# Mutating an antibody Fv against small nuclear ribonucleoprotein G

The target is small nuclear ribonucleoprotein G from Dikarya: MSKAAAPDLKKYLDKQVFVQLNGSRKVYGVLRGYDIFLNIVVEDAYEEKSTGEKAPIGSAAIRGNSVIMIEALDKIA

The starting Fv, with each chain numbered sequentially: VH: QVQLQESGPGLVKPSQTLSLTCSFSGFSLSTSYVDVGWIRQPSGKGLEWLAHIGFFGIKAYNPSLKSRLTISKDTSKNQVSLKITSVTAADTAVYFCARFDGSDMGYDSWGQGTLVTVSS VL: DIQMTQSTSSLSASVGDRVTITCRASQSISGYLNWYQQKPGKAVKLLIYWADSLHSGVPSRFSGSGSGTDYTLTISSLQQEDFATYFCQQTYDTILTFGQGTKLEIK

This is the structural model for those sequences.
């Protein structure tokens, strides 16, 4: 994920988010943190499998270069 | 109540290694999603960014100084350190540490700075 | 790395003036730009982040604007406490760089 393609992560902090990863992987969770490298931490996270199965993963630290897109699932004020 | 305090030697001889430590209060490096940077300012000059360590431990260095710089983090002591090897008079400056808060994407808290003089 | 240029090194103004300080990047930085204030004997203070967002506790007379390569810091009605040196900084690259600073002095 480049900063030119990244959303305003400040608005997503402590919000439920959807994270599209490389390899068609999908993660849902609460955005708890990020750094200048756009690495992110999501908590209460699960991975959605292609079958629709939701696999809980707890807290996940995700390398920024694996993120294709991040989207808020909660309404942003 | 976030506070940062630089600690350094004051005076260093040319060719020696300069070691600096930044100590934090009001937040924890182990539980906070923050980065830490080092910035210096020679007398009467502008700010020069030196190094940055992320909350995952990923590091970035000023390319003009990269071979001489080492940034490290000790979460058990709530400290970040910077070493600069082979110092010269050009390294004489006030050295600042600063917290980089990802929610502001900026250095939102700075220490007061510590003067380091490299004297032959 | 991305070079940040503040073309004015020193600016004189009077209390009550509207002041504009400019900063130019050597490439587009997509709004990843901060402004800092430095006074002698004081900790450096973040004023503006993300080009136009006001940091908590900063007076509303400060504002930021710009996009692409060109950015400005504006003080709408200069106060005595605003005489300081102002630095821009880009956070687009992982190699962070500052402008050289603009010193705002009492006329």
């Amino acid at each position: 994920m480049s900063k030119a393609a990244a959303p305003d992560l400040k608005k997503y902090l402590d919000k439920q988010v959807f994270v599209q990863l490389n390899g068609s992987r999908k993660v849902y969770g609460v955005l708890r943190g990020y750094d200048i490298f756009l690495n992110i931490v999501v908590e209460d996270a699960y991975e959605e499998k292609s079958t629709g199965e939701k696999a809980p993963i707890g807290s996940a630290a995700i390398r920024g270069n694996s993120v294709i897109m991040i989207e808020a699932l909660d309404k942003i004020a | 109540q976030v506070q940062l305090q630089e600690s350094g030697p004051g005076l260093v001889k040319p060719s020696q290694t300069l070691s600096l430590t930044c100590s934090f209060s009001g937040f924890s490096l182990s539980t906070s999603y923050v980065d830490v940077g080092w910035i210096r300012q020679p007398s009467g000059k502008g700010l020069e960014w030196l190094a940055h360590i992320g909350f995952f431990g990923i590091k970035a260095y000023n390319p003009s100084l990269k071979s001489r710089l080492t940034i490290s983090k000790d979460t058990s002591k709530n400290q970040v350190s910077l070493k600069i090897t082979s110092v010269t008079a050009a390294d004489t400056a006030v050295y600042f540490c600063a917290r980089f808060d990802g929610s502001d994407m900026g250095y939102d808290s700075w220490g007061q700075g510590t003067l380091v003089t490299v004297s032959s | 790395d991305i070079q940040m240029t503040q073309s004015t090194s020193s600016l004189s103004a009077s209390v009550g003036d509207r002041v504009t300080i400019t900063c130019r990047a050597s490439q587009s930085i997509s709004g990843y730009l901060n402004w800092y204030q430095q006074k002698p004997g004081k900790a450096v203070k973040l004023l503006i982040y993300w080009a136009d967002s006001l940091h908590s506790g900063v007076p509303s007379r400060f504002s930021g604007s710009g996009s692409g390569t060109d950015y400005t810091l504006t003080i709408s009605s200069l106060q005595q406490e605003d005489f300081a040196t102002y630095f821009c900084q880009q956070t687009y690259d992982t190699i962070l760089t500052f402008g050289q600073g603009t010193k705002l002095e009492i006329k």

All structures and outcomes here are predictions from modelling, not measurements.

1. Heavy Tyr33 rests against target Arg32, Gly33 and Val41 and hydrogen-bonds to target Glu43. What does heavy p.Tyr33Val do? The modelled interface deteriorates, and the candidate has no reliable pose. Valine probably lacks the reach to cover this patch, and it has no hydroxyl to offer the glutamate.

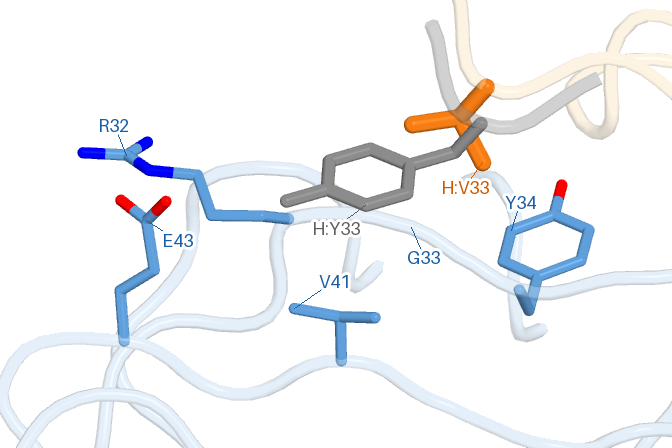
Heavy p.Tyr33Val, with the old side chain gray, the new one orange, and target Arg32, Gly33, Tyr34, Val41 and Glu43 blue. Each close-up shows one of several predicted models, with close polar atoms joined by dashes; a bond that most other predictions lack is treated as absent in the text.

2. The backbone of heavy Ser103 hydrogen-bonds to target Tyr34, light Tyr92 contacts target Lys3 and Ala4, and light Leu96 meets target Ile36. How does heavy p.Ser103Ala + light p.Tyr92Leu + light p.Leu96Phe fare? The modelled interface deteriorates sharply. No dependable structure emerges, so crowding by phenylalanine and loss of the tyrosine's surface are only possible causes.

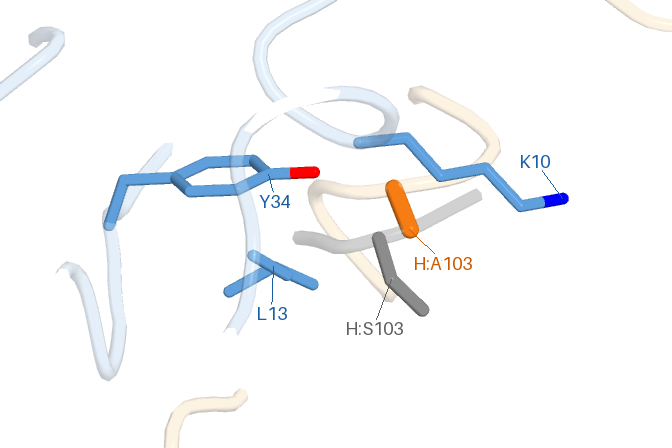
Heavy p.Ser103Ala with target Lys10, Leu13 and Tyr34.

3. Heavy Phe56 lies against target Asn39 and Ala61. What follows from heavy p.Phe56Tyr? Adding this one hydroxyl makes the modelled interface deteriorate. The new ring cannot be placed with confidence, but the site may lack either room or a partner for a polar tip.

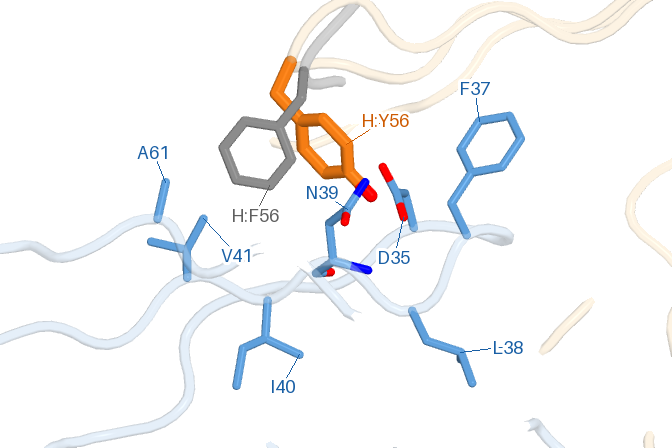
Heavy p.Phe56Tyr laid onto the parent pose, near target Asn39, Val41 and Ala61.

4. Heavy Asp35 touches the like-charged target Asp35 and hydrogen-bonds to the backbone of target Ile36. Heavy Phe55 covers target Tyr34, Asp35 and Val41, while light Trp50 meets target Asp8. What comes of heavy p.Asp35Met + heavy p.Phe55Tyr + light p.Trp50His? The modelled interface deteriorates greatly, leaving the pose uncertain. Any relief of charge repulsion is apparently outweighed, though no single mutation can be blamed.

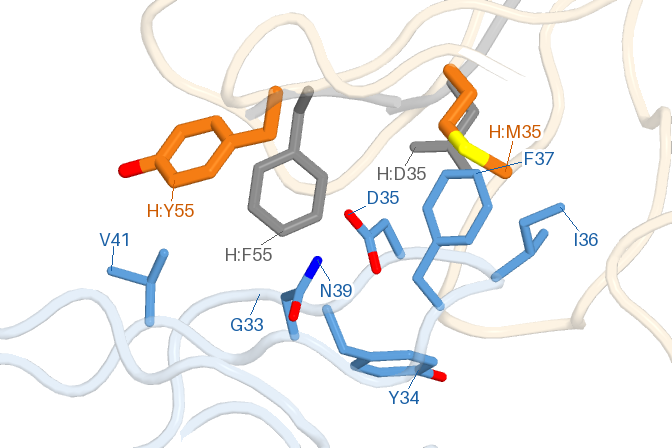
Heavy p.Asp35Met + heavy p.Phe55Tyr laid onto the parent pose, near target Tyr34, Asp35, Ile36 and Val41.

5. Heavy Ala60 contacts target Phe37, light Tyr49 touches and hydrogen-bonds to target Lys10, and the backbone of light Thr91 bonds to target Lys3. What happens with heavy p.Ala60Gln + light p.Tyr49Gln + light p.Thr91Asp? The modelled interface deteriorates severely, and the new contacts are unresolved. A longer, polar residue may fit poorly beside target Phe37, but either light-chain mutation could also contribute.

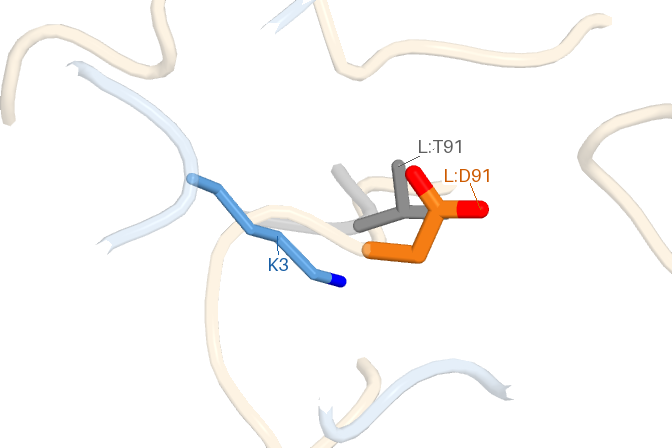
Light p.Thr91Asp with target Lys3.

6. Heavy Phe55 sits on target Tyr34, Asp35 and Val41, heavy Phe100 on target Ile36, and light Tyr49 on target Lys10. How does heavy p.Phe55Tyr + heavy p.Phe100Glu + light p.Tyr49Asp compare with the parent sequence? The modelled interface deteriorates by a wide margin. Burying a charge against isoleucine could be costly, although three mutations and an unreliable pose leave the cause open.

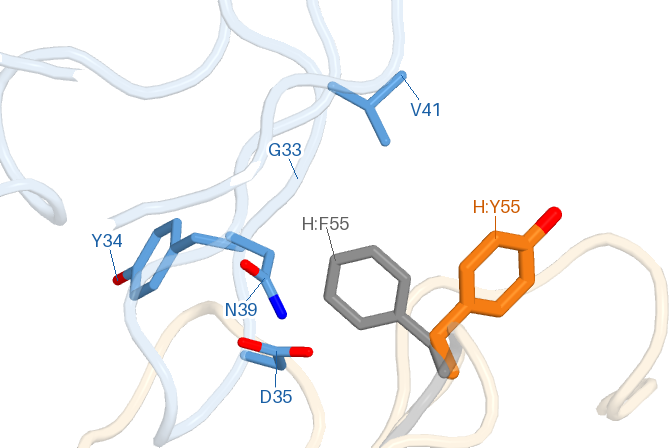
Heavy p.Phe55Tyr laid onto the parent pose, near target Tyr34, Asp35 and Val41.

7. Heavy Asp35 lies close to target Asp35 while bonding to the backbone of target Ile36. What does heavy p.Asp35Val do alone? The modelled interface deteriorates steeply, with no trustworthy pose. Valine removes the like-charge pairing, but its side chain cannot hydrogen-bond. The aspartate's polar contact or its shape seems to matter more than the repulsion.

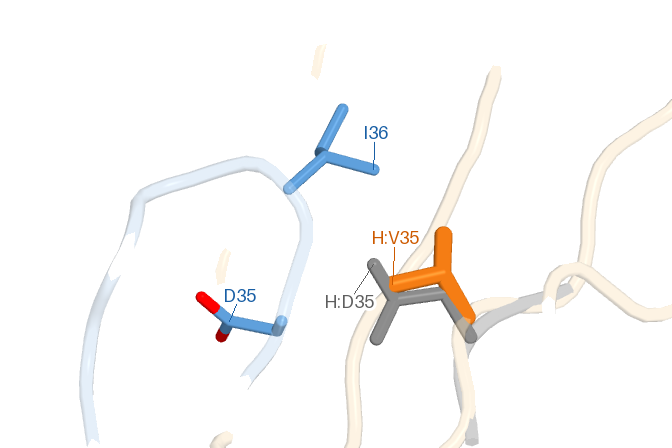
Heavy p.Asp35Val laid onto the parent pose, near target Asp35 and Ile36.

8. Heavy Phe56 contacts target Asn39 and Ala61, heavy Ala60 meets target Phe37, and the backbone of heavy Gly102 bonds to target Tyr34. What results from heavy p.Phe56Val + heavy p.Ala60Ile + heavy p.Gly102Met? The modelled interface deteriorates greatly, and the arrangement of the complex is unclear. Losing the ring at heavy position 56 is a plausible cost, but this candidate does not isolate it.

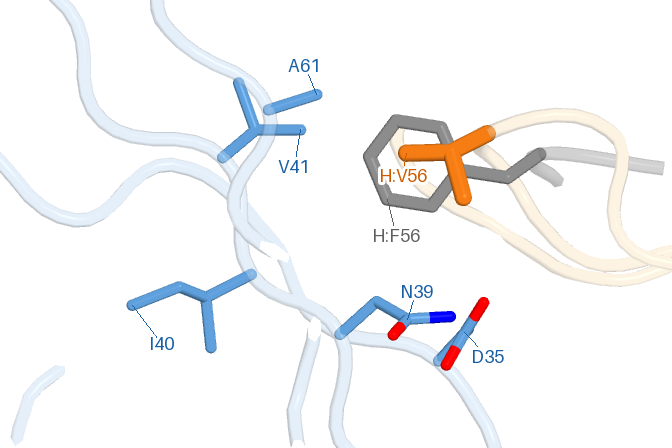
Heavy p.Phe56Val with target Asn39, Val41 and Ala61.

9. Heavy Tyr33 spans target Arg32, Gly33 and Val41 and bonds to target Glu43. How does heavy p.Tyr33Met fare? The modelled interface deteriorates, so the starting Fv remains the parent sequence. The pose is uncertain, but methionine and valine both fall short here, suggesting that hydrophobicity alone cannot replace a ring bearing a hydroxyl.

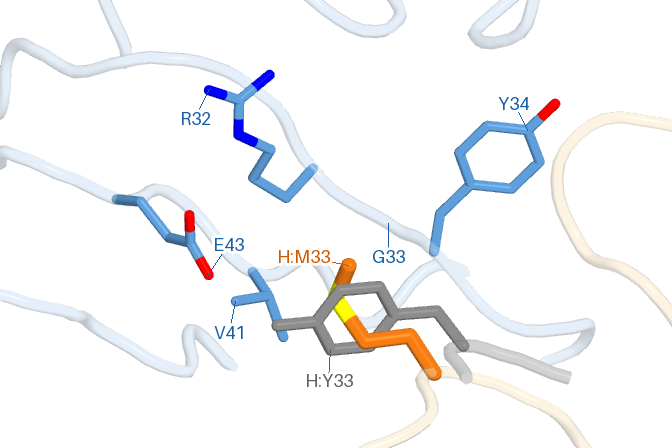
Heavy p.Tyr33Met with target Arg32, Gly33, Val41 and Glu43.

10. Heavy Asp104, in CDR-H3, only grazes target Lys10 and Tyr34. What does heavy p.Asp104Ile do? The modelled interface improves greatly, and this candidate becomes the parent sequence. The isoleucine itself makes no persistent target contact. Elsewhere, heavy Tyr33 gains a hydrogen bond to the backbone of target Ser59 and contact with target Ala60, while heavy Phe100 reaches target Asp35. Light Thr91 loses its bond to target Lys3, and light Thr94 leaves target Phe37. The benefit appears indirect, perhaps because the altered loop lets the Fv settle differently.

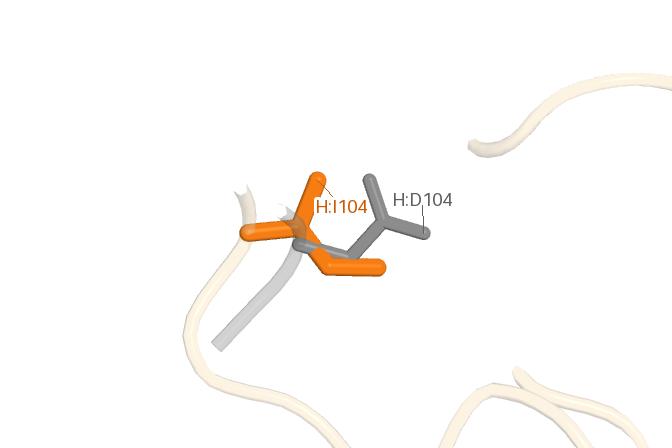
Heavy p.Asp104Ile, with the old binder laid onto the new pose and no target residue near enough to draw.

11. Heavy Ile58, in CDR-H2, leans on target Phe37. What follows from heavy p.Ile58Glu? The modelled interface improves, and the mutation is carried forward. Glutamate keeps that contact and adds a hydrogen bond to target Asn39. This bond probably outweighs both the nearby negative charge of target Asp35 and the contacts that heavy Phe100 and Met105 lose with target Ile36.

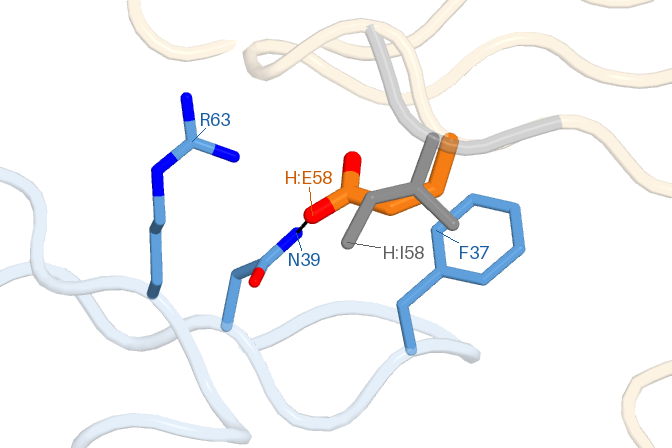
Heavy p.Ile58Glu with target Phe37, Asn39 and Arg63.

12. Heavy Glu58 now touches target Phe37 and bonds to target Asn39, close to the charge of target Asp35. What happens with heavy p.Glu58Leu? The modelled interface deteriorates. Like the original isoleucine, leucine meets target Phe37 without making the hydrogen bond, which supports the inference that the polar tip gives glutamate its advantage.

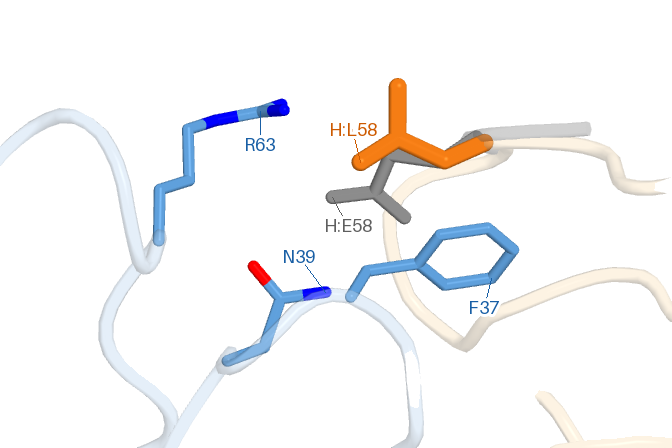
Heavy p.Glu58Leu with target Phe37, Asn39 and Arg63.

13. Heavy Glu58 engages target Phe37 and Asn39, heavy Met105 lies on target Tyr34 and Asp35, and light Thr94 just brushes target Lys3 and Ile36. What comes of heavy p.Glu58Phe + heavy p.Met105Pro + light p.Thr94Val? The modelled interface deteriorates sharply, yielding no dependable pose. Phenylalanine cannot supply the bond to target Asn39, and proline may constrain CDR-H3, but their effects cannot be separated here.

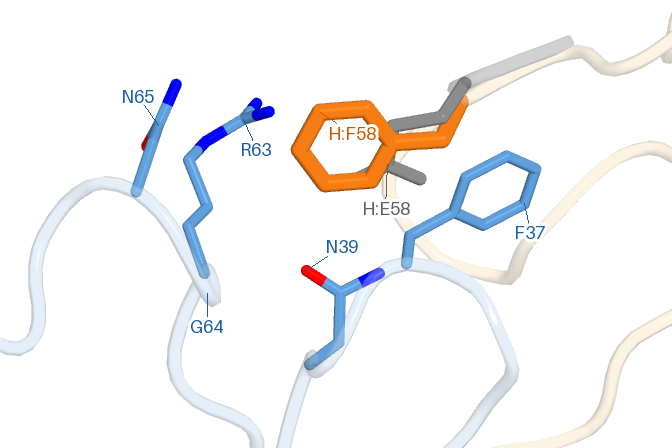
Heavy p.Glu58Phe laid onto the parent pose, near target Phe37, Asn39 and Arg63.

14. Heavy Met105 rests against target Tyr34 and Asp35. How does heavy p.Met105Gln fare? The modelled interface holds about level, and the parent sequence stays. Glutamine touches target Tyr34 and hydrogen-bonds to its backbone. Heavy Phe100 regains target Ile36, light Tyr32 trades a bond to the backbone of target Ala6 for one to target Asp8, and light Tyr32 and Tyr92 both lose target Pro7. The gains and losses seem to cancel.

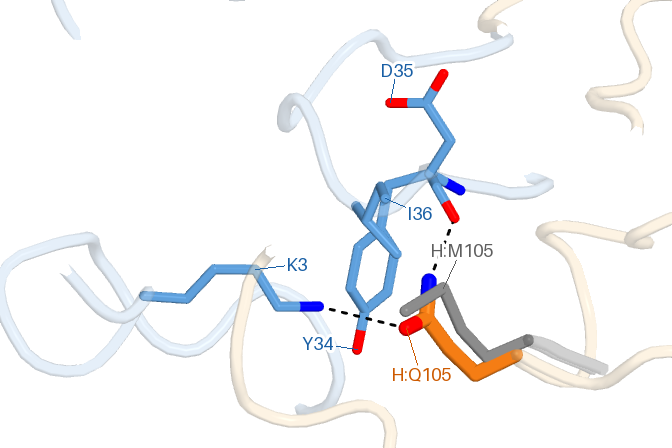
Heavy p.Met105Gln with target Lys3, Tyr34, Asp35 and Ile36.

15. Heavy Glu58 contacts target Phe37 and Asn39, heavy Gly102 shares a backbone-to-backbone hydrogen bond with target Tyr34, and heavy Ser103 skims target Leu13, Arg32 and Gly33. What results from heavy p.Glu58Ala + heavy p.Gly102Ser + heavy p.Ser103Ile? The modelled interface deteriorates severely. Alanine still meets target Phe37, serine keeps the backbone bond, and isoleucine makes only glancing contact. Heavy Phe100 and Met105 recover target Ile36, but light Tyr32 loses target Ala6 and Pro7. The missing bond to target Asn39 may explain part of the decline.

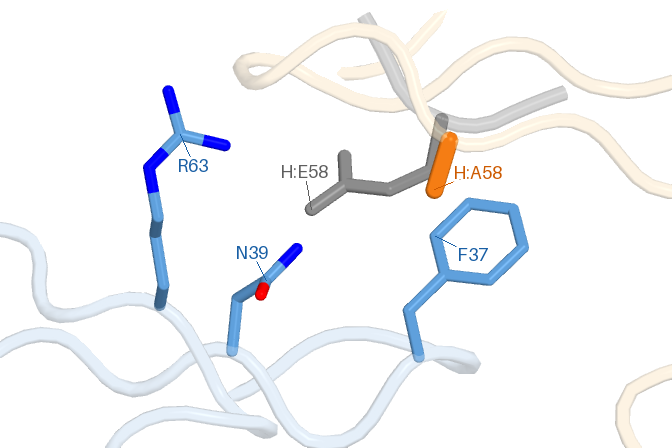
Heavy p.Glu58Ala with target Phe37, Asn39 and Arg63.

16. Heavy Gly54 scarcely reaches target Asp35 and Phe37, heavy Phe56 covers target Asn39, Ala61, Ile62 and Arg63, and light Thr91 grazes target Ile36. What does heavy p.Gly54Tyr + heavy p.Phe56Glu + light p.Thr91Ser do? The modelled interface deteriorates greatly, and no reliable placement is found. Bulk in place of glycine and charge in place of a well-packed ring are both plausible causes.

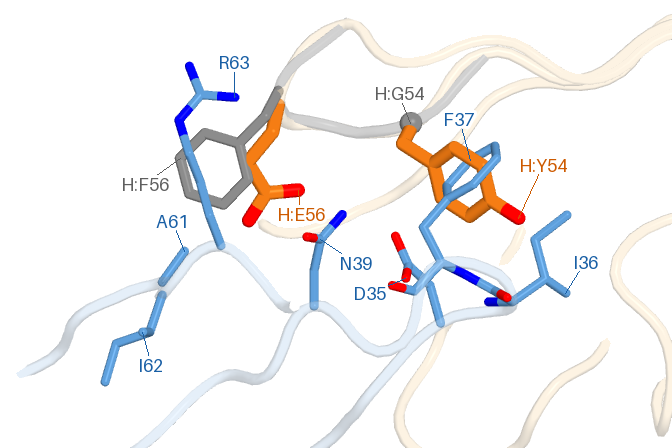
Heavy p.Gly54Tyr + heavy p.Phe56Glu laid onto the parent pose, near target Asp35, Phe37, Asn39, Ala61 and Arg63.

17. Heavy Met105 contacts target Tyr34 and Asp35. What follows from heavy p.Met105Pro alone? The modelled interface deteriorates. Proline retains only target Tyr34. Heavy Phe100 regains target Ile36 and light Trp50 bonds to target Tyr34, but light Tyr32 loses its bonds to target Ala6 and Tyr34 and its contact with target Pro7. Since glutamine is tolerated here, proline's short reach or rigid backbone is the likelier problem.

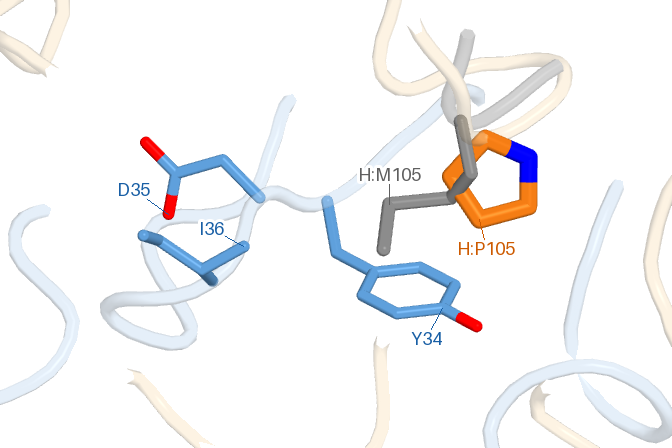
Heavy p.Met105Pro with target Tyr34, Asp35 and Ile36.

18. Heavy Asp101 has no lasting target contact, heavy Gly102 bonds backbone to backbone with target Tyr34, and light Tyr92 rests on target Pro7. How does heavy p.Asp101Gly + heavy p.Gly102Met + light p.Tyr92Arg fare? The modelled interface improves, and all three mutations are kept. Methionine preserves the backbone bond while lying across target Gly33, Tyr34 and Asp35. The new glycine makes no stable contact, and arginine only brushes target Ala6. Heavy Met105 regains target Ile36, and light Tyr32 shifts from target Ala6 and Pro7 to Asp8. The added packing may help, but it is not isolated, and the same methionine appears in candidate 8, which fares far worse with a different parent and different accompanying mutations.

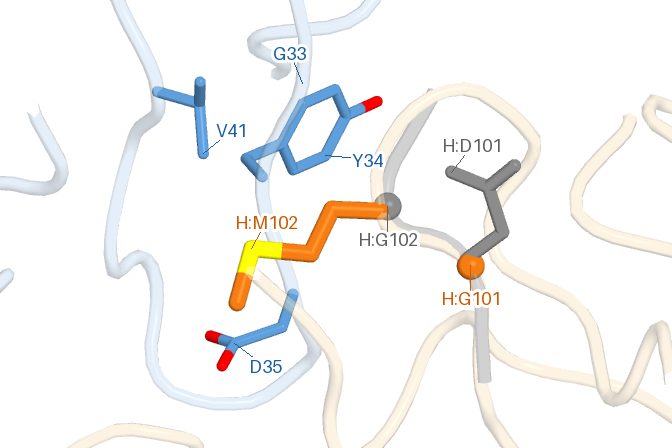
Heavy p.Asp101Gly + heavy p.Gly102Met with target Gly33, Tyr34, Asp35 and Val41.

The best design overall is candidate 18, which carries heavy p.Ile58Glu + heavy p.Asp101Gly + heavy p.Gly102Met + heavy p.Asp104Ile + light p.Tyr92Arg. Its interface is confidently modelled and improves greatly on that of the starting Fv.

Its sequence is: VH: QVQLQESGPGLVKPSQTLSLTCSFSGFSLSTSYVDVGWIRQPSGKGLEWLAHIGFFGEKAYNPSLKSRLTISKDTSKNQVSLKITSVTAADTAVYFCARFGMSIMGYDSWGQGTLVTVSS VL: DIQMTQSTSSLSASVGDRVTITCRASQSISGYLNWYQQKPGKAVKLLIYWADSLHSGVPSRFSGSGSGTDYTLTISSLQQEDFATYFCQQTRDTILTFGQGTKLEIK

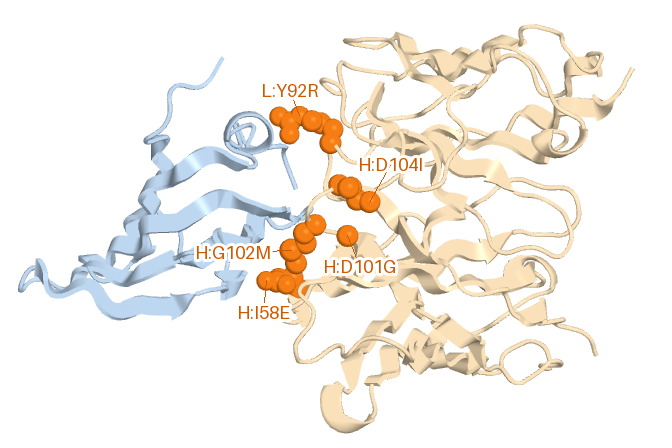
The whole final complex, with the target pale blue, the binder pale orange and the side chains that differ from the start as orange spheres.

The predictions favor a binder that surrounds the target stretch from Gly33 to Phe37 with mostly aromatic and hydrophobic side chains. Heavy Met102 and Met105 and light Tyr32 and Trp50 gather around target Tyr34, and the two light-chain rings also reach target Asp8, Lys10 and Leu13 between them. Heavy Phe100 meets target Asp35, heavy His52 and light Leu96 cover target Ile36, and the small heavy Ala60 sits against target Phe37. Several of these positions are never varied alone, so their value is inferred from the structure.

On the neighboring target surface, around Asn39, Val41 and Ser59 to Arg63, the predictions favor tyrosine at heavy 33 and phenylalanine at heavy 56. At heavy 58 they prefer glutamate, which can both touch target Phe37 and hydrogen-bond to target Asn39. In CDR-H3, they favor isoleucine over aspartate at heavy 104, even without steady contact, and a long, flexible residue such as methionine or glutamine at heavy 105.

The predictions argue against replacing the heavy Tyr33 ring with an aliphatic side chain, adding a hydroxyl to heavy Phe56, or putting proline at heavy 105. They also discourage making heavy Asp35 or Glu58 hydrophobic merely because target Asp35 is near, since both acids fare better than the nonpolar residues tried in their place.